# A nanobody against a crocodile poxvirus phosphatase

A phenylalanine on a target helix sat at the heart of this site, surrounded by hydrophobic side chains with charged residues at their rim. The target was the tyrosine/serine protein phosphatase of Crocodylidpoxvirus, and the binder was a 120-residue nanobody. Every structure and binding effect described here was computed, not measured.

Target sequence: MGGKSNLYRDLILMSTDTRAAFLPTEITQVTKNIYLGGYDNVSSGEFRRHGFAYILNLSQMAYRAEGVKVISLNVEDSPRQNISQYFKRFNALLDHCEKSDKKILVHCVAGVNRSGAAVLSYLISKKPEDVDMLIYFLFIYHLLKRKRGAFVENAAFREQIVSYYVA

Starting nanobody: QVQLQESGGGLVQAGGSLRLSCAASGSTSRLLSMDWDRQAPGKQRELVATIAVQGILDYADSVKGRFTISRDNAKNTVYLQMNSLKPEDTAVYYCNAIRYTGGSLLPNYWGQGTQVTVSS

Modelled complex:
């Protein structure tokens, strides 16, 4: 059962298991409203330049950000972390921000794995019906990895995203 | 087959602005991204800006903060707003697309280009 789905999952996981080119250091604008970054971008004050209404904090670091609604979720960057339990919540928040034209920073510590997984989950969830999942997933993943240098390098997170979205 | 038509180039003083347009017409194939590239005399073509599915944006470092790419889906048109222009921005600007059709991604370089000249 699901022979095509198993093939797609394998191809995606093989094709996304690639070397990181560099580590990101600055906030990246992903879409009009969705931005991706790390904790240093918050602690340095860099985030103040973008007019964020929201921050999704996946870093497990506590801080104050006056004038910004900070939503913190307790997510570890480990192979054993069940991150897919949060995908509906990530997707709903990011979708709300796009529809209401409110800017959001999604960040973890390095801006690679936890925050990358949240952004990737959302973008995959928006796949048009007429585009093949294999093509769409690989297009989105590699476009973002090219921008960030390192993107969702946690293999367990990539597996969870694939299992959740690739039927 | 998708046809791409660039417009909006011209001669402008340094510090000025231009807005380029790229209109797509033809096939109903889904466009996964639309890009602006540029090529100056004697130089390799370089990617300037991308707008892709779900509004994913990418900019060359040399234009970040000065150029803004946007899309009007109703008109099937992509714009490049170029502010704070420098002589180094002088180039032919090309519109380009990556389309999805029949299970494949196909690049499409149908634009003829539009000249942008920035005088000092």
């Amino acid at each position: 059962m699901g022979g095509k789905s198993n093939l797609y999952r394998d191809l995606i996981l093989m094709s996304t298991d690639t070397r990181a080119a560099f580590l990101p250091t600055e906030i990246t604008q992903v879409t009009k409203n969705i931005y991706l970054g790390g904790y240093d971008n918050v602690s340095s004050g860099e985030f103040r330049r973008h007019g964020f209404a929201y921050i999704l904090n996946l870093s497990q670091m506590a801080y104050r950000a006056e004038g910004v609604k900070v939503i913190s979720l307790n997510v570890e960057d480990s192979p054993r972390q069940n991150i897919s339990q949060y995908f509906k919540r990530f997707n709903a928040l990011l979708d709300h921000c796009e529809k209401s034209d409110k800017k959001i920073l999604v960040h973890c510590v390095a801006g690679v794995n936890r925050s990358g997984a949240a952004v990737l989950s959302y973008l995959i969830s928006k796949k048009p019906e007429d585009v093949d999942m294999l093509i769409y997933f690989l297009f989105i993943y590699h476009l973002l990895k090219r921008k960030r240098g390192a993107f969702v390098e946690n293999a367990a997170f990539r597996e969870q995203i694939v299992s959740y979205y690739v039927a | 087959q998708v046809q791409l038509q660039e417009s909006g180039g011209g001669l402008v003083q340094a510090g000025g602005s231009l807005r380029l347009s790229c209109a797509a017409s033809g096939s109903t194939s889904r466009l996964l991204s639309m890009d602006w590239d540029r090529q100056a005399p004697g130089k390799q073509r370089e990617l300037v800006a991308t707008i892709a599915v779900q509004g994913i944006l990418d900019y060359a470092d040399s234009v970040k903060g000065r150029f803004t790419i946007s899309r009007d889906n109703a008109k099937n048109t992509v714009y490049l707003q170029m502010n704070s222009l420098k002589p180094e921005d002088t180039a032919v600007y090309y519109c380009n697309a990556i389309r999805y059709t029949g299970g494949s991604l196909l690049p499409n370089y149908w634009g003829q280009g539009t000249q942008v000249t920035v005088s000092s």

Numbering runs sequentially along each chain and follows no antibody scheme. Initially all three binding loops met target F139, through L32 in CDR1, V53 in CDR2 and I98 in CDR3. Each step made substitutions in the incumbent, the best design up to that point.

## The loops around target F139

Step 1 made G103N in CDR3, where the glycine only grazed target I135. Versus the incumbent, the variant was predicted to be about an equally good binder, and it was not kept. The asparagine found no lasting partner, suggesting that this position contributed little.

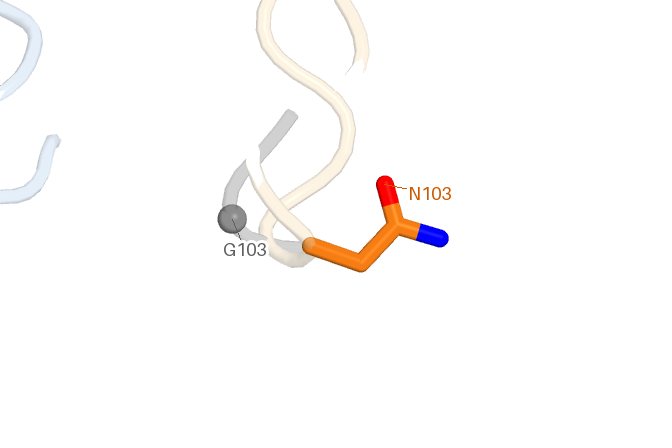
G103N, with the old residue in gray and the new in orange; target residues, otherwise blue, are too distant to appear. The close-ups each come from a single predicted structure, whose polar contacts are dashed; a bond that most other predictions lack is treated as absent in the text.

Step 2 combined R30S, V53P, G55W and I98V. Binder R30 had touched target P128 and V131 and formed a salt bridge with D130. V53 had rested on target Y136 and F139, I98 on F139, and G55 had brushed target V30, T31 and K32. With these swapped in, the nanobody ended up a far weaker predicted binder and was dropped. No reliable bound arrangement emerged. Proline and a bulky tryptophan may have distorted CDR2, but neither was tested alone.

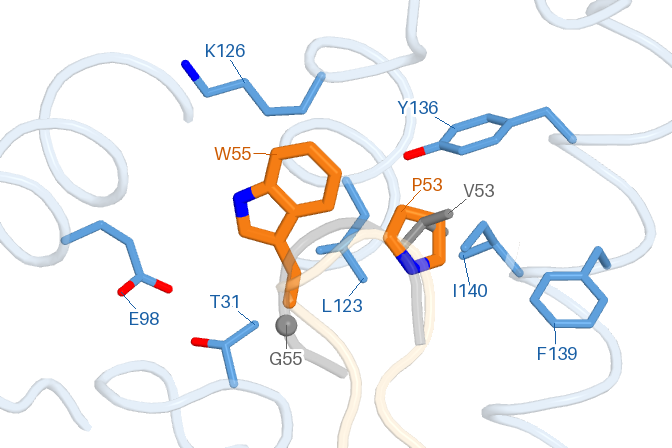
V53P and G55W, with target residues including T31, L123, Y136 and F139.

Step 3 made S29R, R30N and L57I. S29 had no stable contact, while R30 held the salt bridge to target D130. L57 lay against target Q29 and T31, with backbone hydrogen bonds to V30 and K147. The prediction flagged this set as probably tighter, and it became the incumbent. R29 took over the salt bridge, N30 touched target V131, and I57 kept only the bond to K147. Binder L106 also settled onto target I135 and F139, although some packing was lost elsewhere. A better-placed arginine may have helped, but the credit could not be divided.

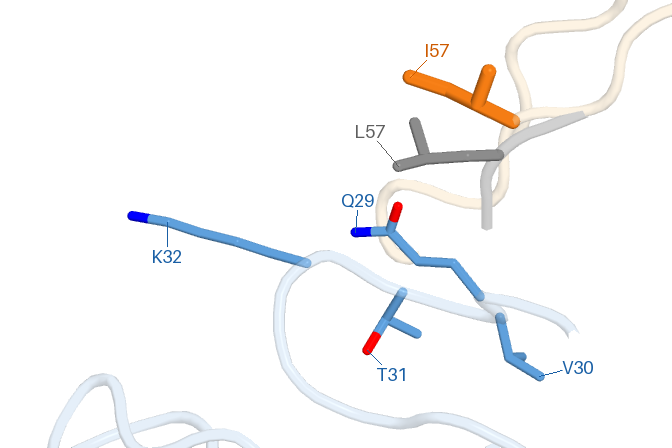
L57I beside target Q29, V30, T31 and K32.

Step 4 made G55D in CDR2, where the glycine skimmed target V30 and T31. The computed outcome against the incumbent was a gain, and D55 was carried forward. The aspartate touched those residues just as lightly, so its own contacts did not explain the result. Neighboring Q54 moved a hydrogen bond from the backbone of target K126 to that of L123, hinting at a favorable adjustment of the loop.

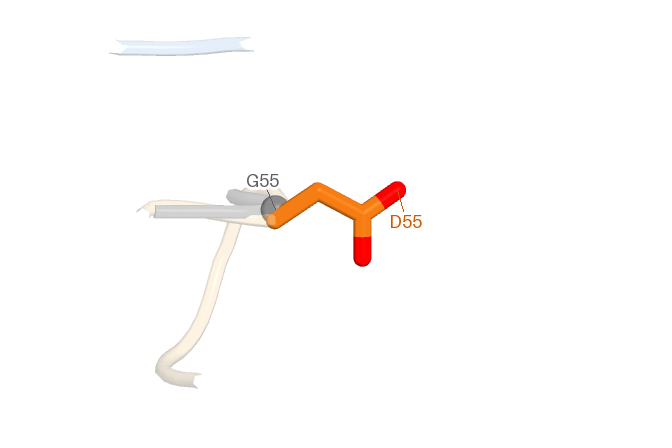
G55D, with no target residue near enough to be drawn.

## The flanks near target I135 and L123

Step 5 combined T50Q, S104I and L106D. T50 had hydrogen-bonded to target R146, S104 had grazed target I135, and L106 had covered I135 and F139. Versus the incumbent, the variant was predicted to bind about equally well and was set aside. Q50 kept the hydrogen bond, I104 remained peripheral and D106 disengaged. Binder L105 moved onto target I135 and F139, plausibly standing in for the lost leucine.

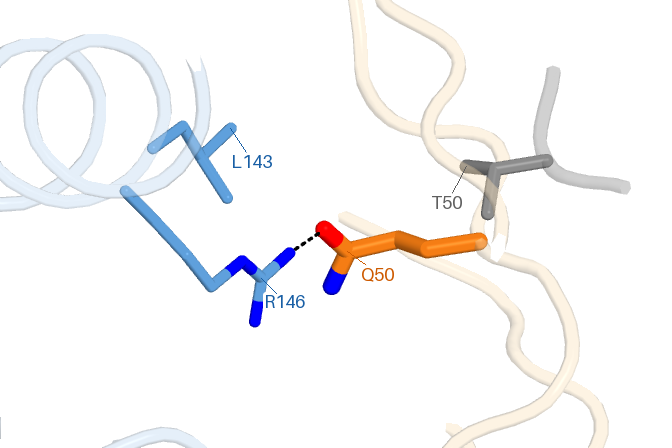
T50Q with target L143 and R146.

Step 6 made N30G, Q54L, G103N and S104G. N30 had touched target V131, and Q54 had lain against target L123 and K126, hydrogen-bonding to Y136 and the L123 backbone. G103 and S104 had brushed target I135. With these swapped in, modelled binding ended up much like that of the incumbent, which stayed. G30 lost its contact, N103 grazed target K4, and the G104 backbone bonded to target Y8. L54 kept the packing without the hydrogen bonds, so those bonds were probably dispensable or compensated for.

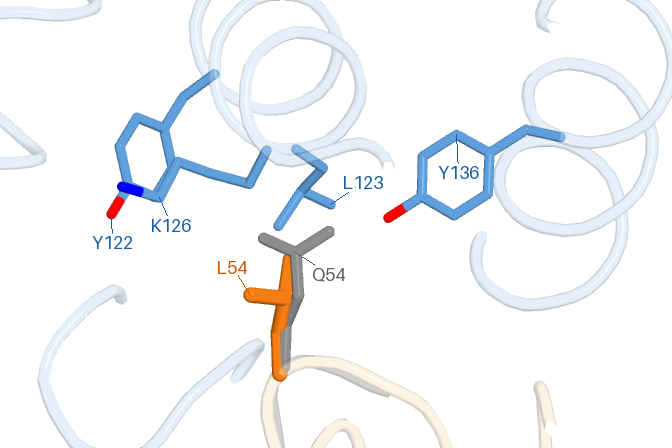
Q54L among target Y122, L123, K126 and Y136.

Step 7 made L32H, S33G, Y100F and S104D. L32 had pressed on target Y136 and F139, and Y100 on target D130, V131, D132 and I135. S33 and S104 had lightly touched target F139 and I135, respectively. The prediction flagged the variant as probably far looser than the incumbent, and it was discarded. It could not be placed with confidence. A polar histidine in a hydrophobic contact was one possible cause.

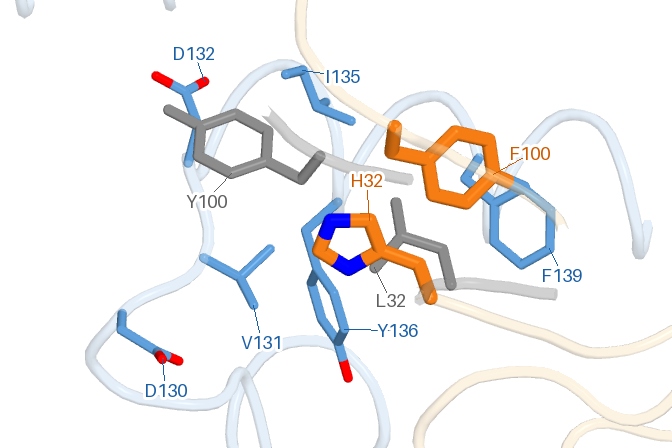
Y100F and L32H with target D130, V131, D132, I135, Y136 and F139.

Step 8 combined L32M, D55R, I56P and S104Y. L32 had sat on target Y136 and F139, and I56 on target L123 and L143, while D55 and S104 made only glancing contacts. The computed outcome was a large loss, so the incumbent stood. No trustworthy complex was found. Proline might have disrupted the CDR2 backbone, though the other substitutions could have mattered as much.

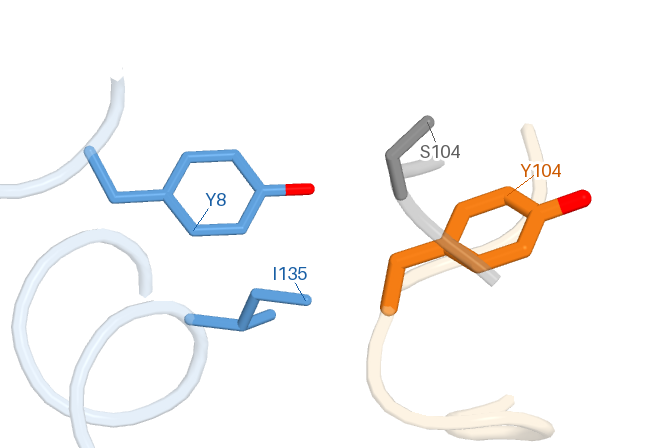
S104Y, laid onto the earlier design's pose, near target Y8 and I135.

Step 9 made S104L alone, at the serine that skimmed target I135. Versus the incumbent, this was predicted to be about as good a binder, and it was not retained. The leucine also barely reached I135, so it probably buried little extra surface.

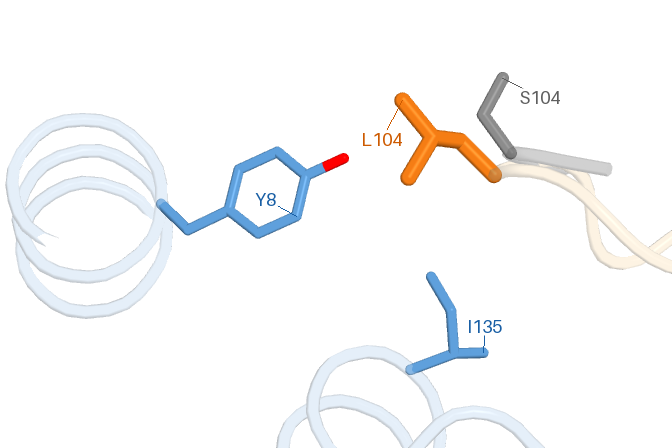
S104L near target Y8 and I135.

## The hydrophobic face and the target D130 loop

Step 10 made N30G, L32I and S104T. N30 had contacted target V131, L32 target Y136 and F139, and S104 the edge of target I135. With these swapped in, the nanobody ended up a much weaker predicted binder and was dropped. G30 disengaged and T104 stayed marginal. I32 met target V131 and F139, but binder I98 and L106 both came off F139. Branching nearer the backbone at position 32 may have disturbed the packing shared with CDR3.

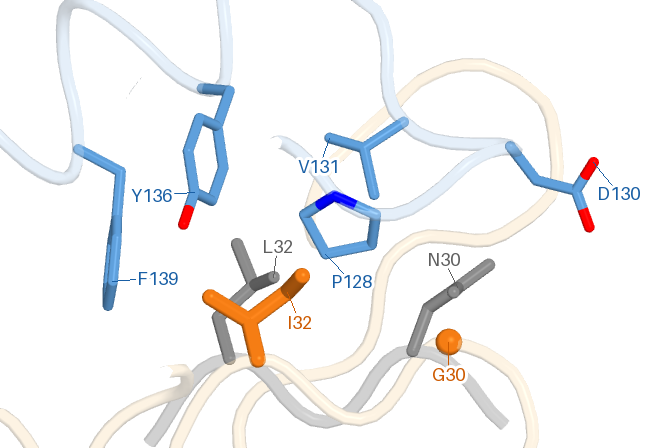
L32I and N30G with target P128, D130, V131, Y136 and F139.

Step 11 combined D55I, I56F and Y100F. D55 had brushed target V30 and T31, I56 had rested on target L123 and L143, and Y100 had spanned target D130 to D132 and I135. The prediction flagged this set as probably much looser, and it was rejected. The nanobody shifted, placing I55 on target L123, F56 on target I140 and L143, and F100 on target I135 alone. Binder R29 switched its salt bridge from target D130 to D132. The ring at position 56 may have been too large for the original fit.

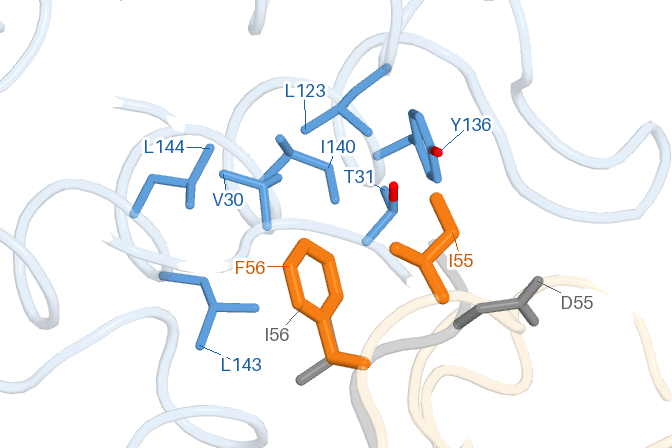
I56F and D55I, with the old binder laid onto the new pose, near target residues including L123, I140 and L143.

Step 12 made R29F, Y100S and G103Y. R29 had paired with target D130, Y100 had lain along the same target loop, and G103 had grazed target I135. The computed outcome against the incumbent was a large loss, and nothing was kept. F29 scarcely reached target D130, S100 touched only target V131, and Y103 had no steady partner. Losing both a charge pair and a broad aromatic contact was the likely cost.

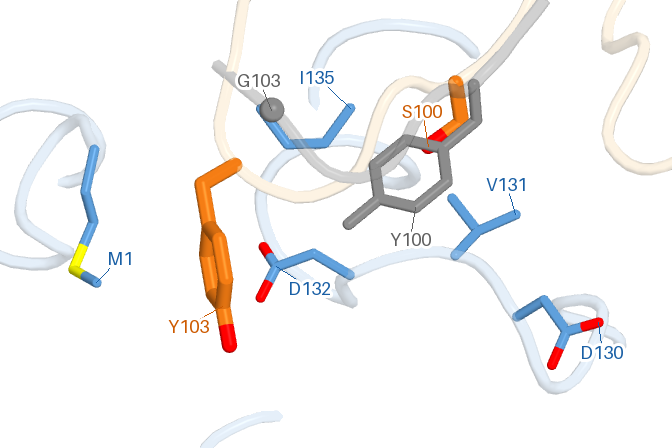
Y100S and G103Y with target M1, D130, V131, D132 and I135.

Step 13 made L32I, S33Y, D55I and Y100P. L32 had packed against target Y136 and F139, and Y100 against the target D130 loop and I135. S33 and D55 had made faint contacts. Versus the incumbent, the variant was predicted to be by far the weaker binder and was discarded. Its placement was too uncertain for contacts to explain why.

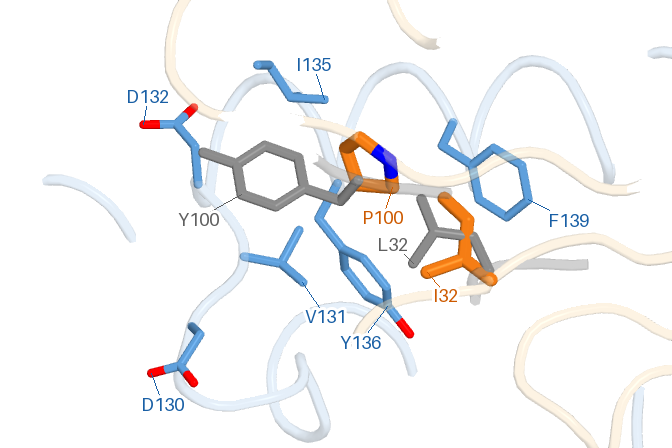
Y100P and L32I, laid onto the earlier design's pose, with target residues including V131, I135, Y136 and F139.

Step 14 made L32I alone, at the leucine on target Y136 and F139. With this swapped in, the nanobody ended up far weaker in the prediction, and L32 stayed. No dependable bound arrangement remained. Because the two side chains are isomers, shape probably mattered more than hydrophobicity. This substitution could have sufficed for the losses in steps 10 and 13.

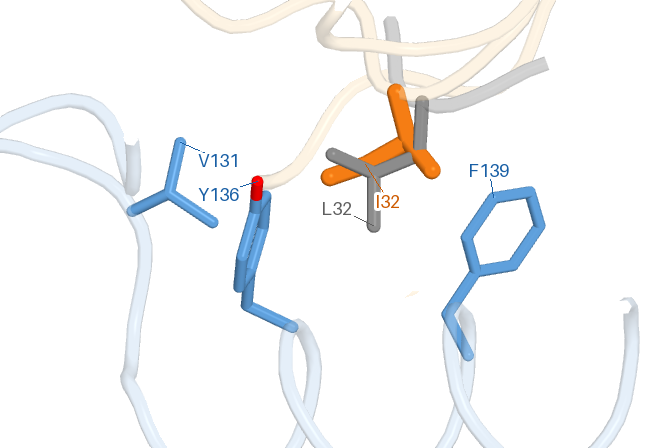
L32I with target V131, Y136 and F139.

## CDR2 and the patch around target L123

Step 15 made I56V, at the isoleucine on target L123 and L143. The prediction flagged it as probably far looser than the incumbent, and I56 stayed. Valine touched the same two residues, so the contacts did not account for the loss. With one carbon fewer, it may have filled the space less snugly.

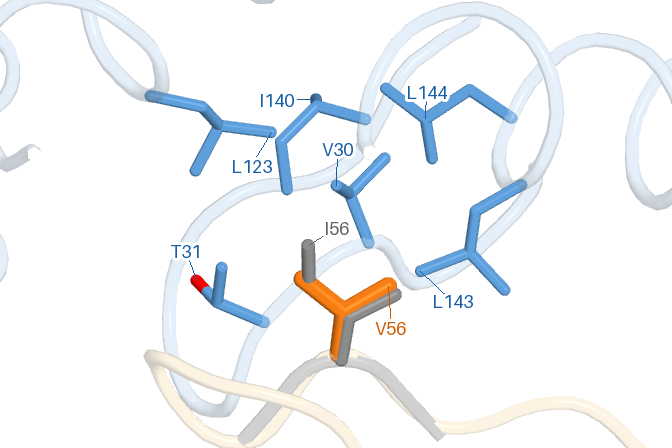
I56V with target V30, T31, L123, I140, L143 and L144.

Step 16 combined L32Y, A52I, Q54I and D55V. L32 and A52 had both met target F139, Q54 had engaged target L123, K126 and Y136, and D55 had skimmed target V30 and T31. The computed outcome was a large loss, leaving the incumbent in place. No convincing complex was obtained. Two enlarged side chains may have crowded target F139.

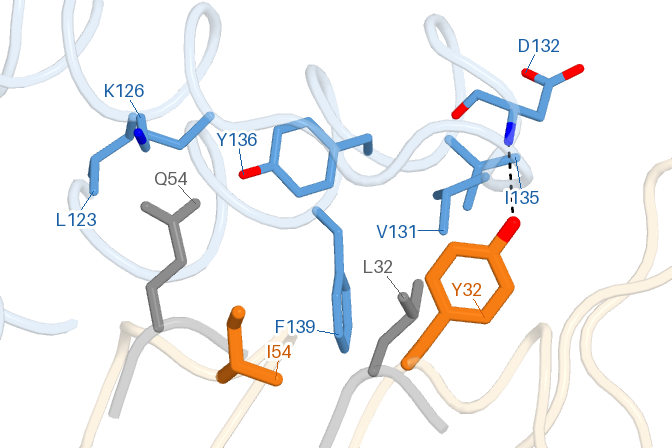
L32Y and Q54I with target residues including L123, K126, Y136 and F139.

Step 17 made Q54L, I98K, S104L and L105R. Q54 had held its packing and hydrogen bonds around target L123, I98 had rested on target F139, and S104 had grazed target I135. L105 had no stable contact. Versus the incumbent, the variant was predicted to be the stronger binder and replaced it. L54 lay against target L123 and K126, and L104 now reached target Y8 and L134. K98 and R105 only brushed target F139 and I135, respectively. Binder I56 added target L144, and L32 traded target Y136 for V131. Since S104L alone had made little difference, the accompanying substitutions may have repositioned CDR3 so that the leucine could pack.

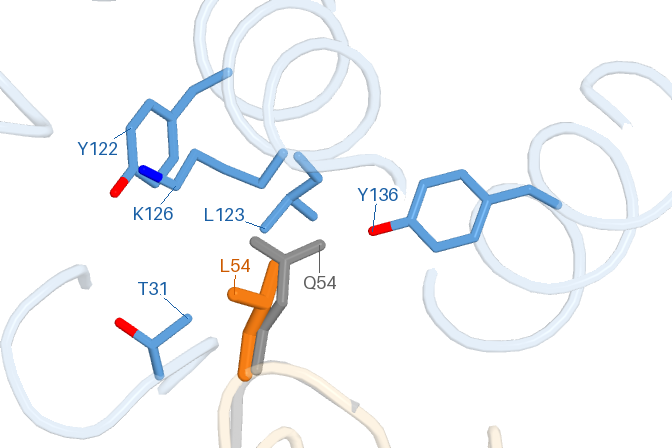
Q54L with target T31, Y122, L123, K126 and Y136.

## The whole interface

The step 17 design was the best overall, with a confidently modelled interface and far better predicted binding than the start. It carried S29R, R30N, Q54L, G55D, L57I, I98K, S104L and L105R.

Final nanobody: QVQLQESGGGLVQAGGSLRLSCAASGSTRNLLSMDWDRQAPGKQRELVATIAVLDIIDYADSVKGRFTISRDNAKNTVYLQMNSLKPEDTAVYYCNAKRYTGGLRLPNYWGQGTQVTVSS

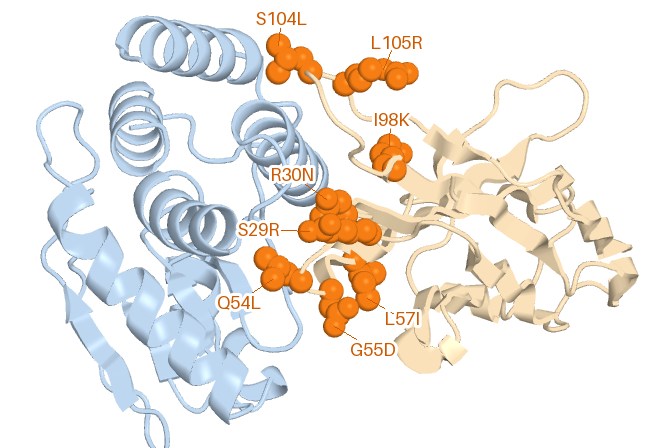
The final complex, with the target pale blue, the binder pale orange and side chains that differ from the start as orange spheres.

The predictions favored closely fitted aliphatic side chains at the core: leucine at binder position 32 against target F139, and isoleucine at 56 against target L123, L143 and L144. Small binder residues S33 and A52 helped L106 surround F139. Tyrosine at 100 appeared to suit the target D130 loop, since every variant replacing it fared far worse, though none replaced it alone.

At the rim, the favored design paired binder R29 with target D130, and binder D58, which was never varied, with target R146. Aspartate was preferred to glycine at binder position 55, while leucines at 54 and 104 featured in a gain only in combination. Binder positions 103 to 106 offered the most room for change, perhaps provided that a leucine still covered target I135 and F139. The predictions argued against even conservative substitutions at 32 and 56 and, less directly, against prolines or bulky aromatic residues in CDR2.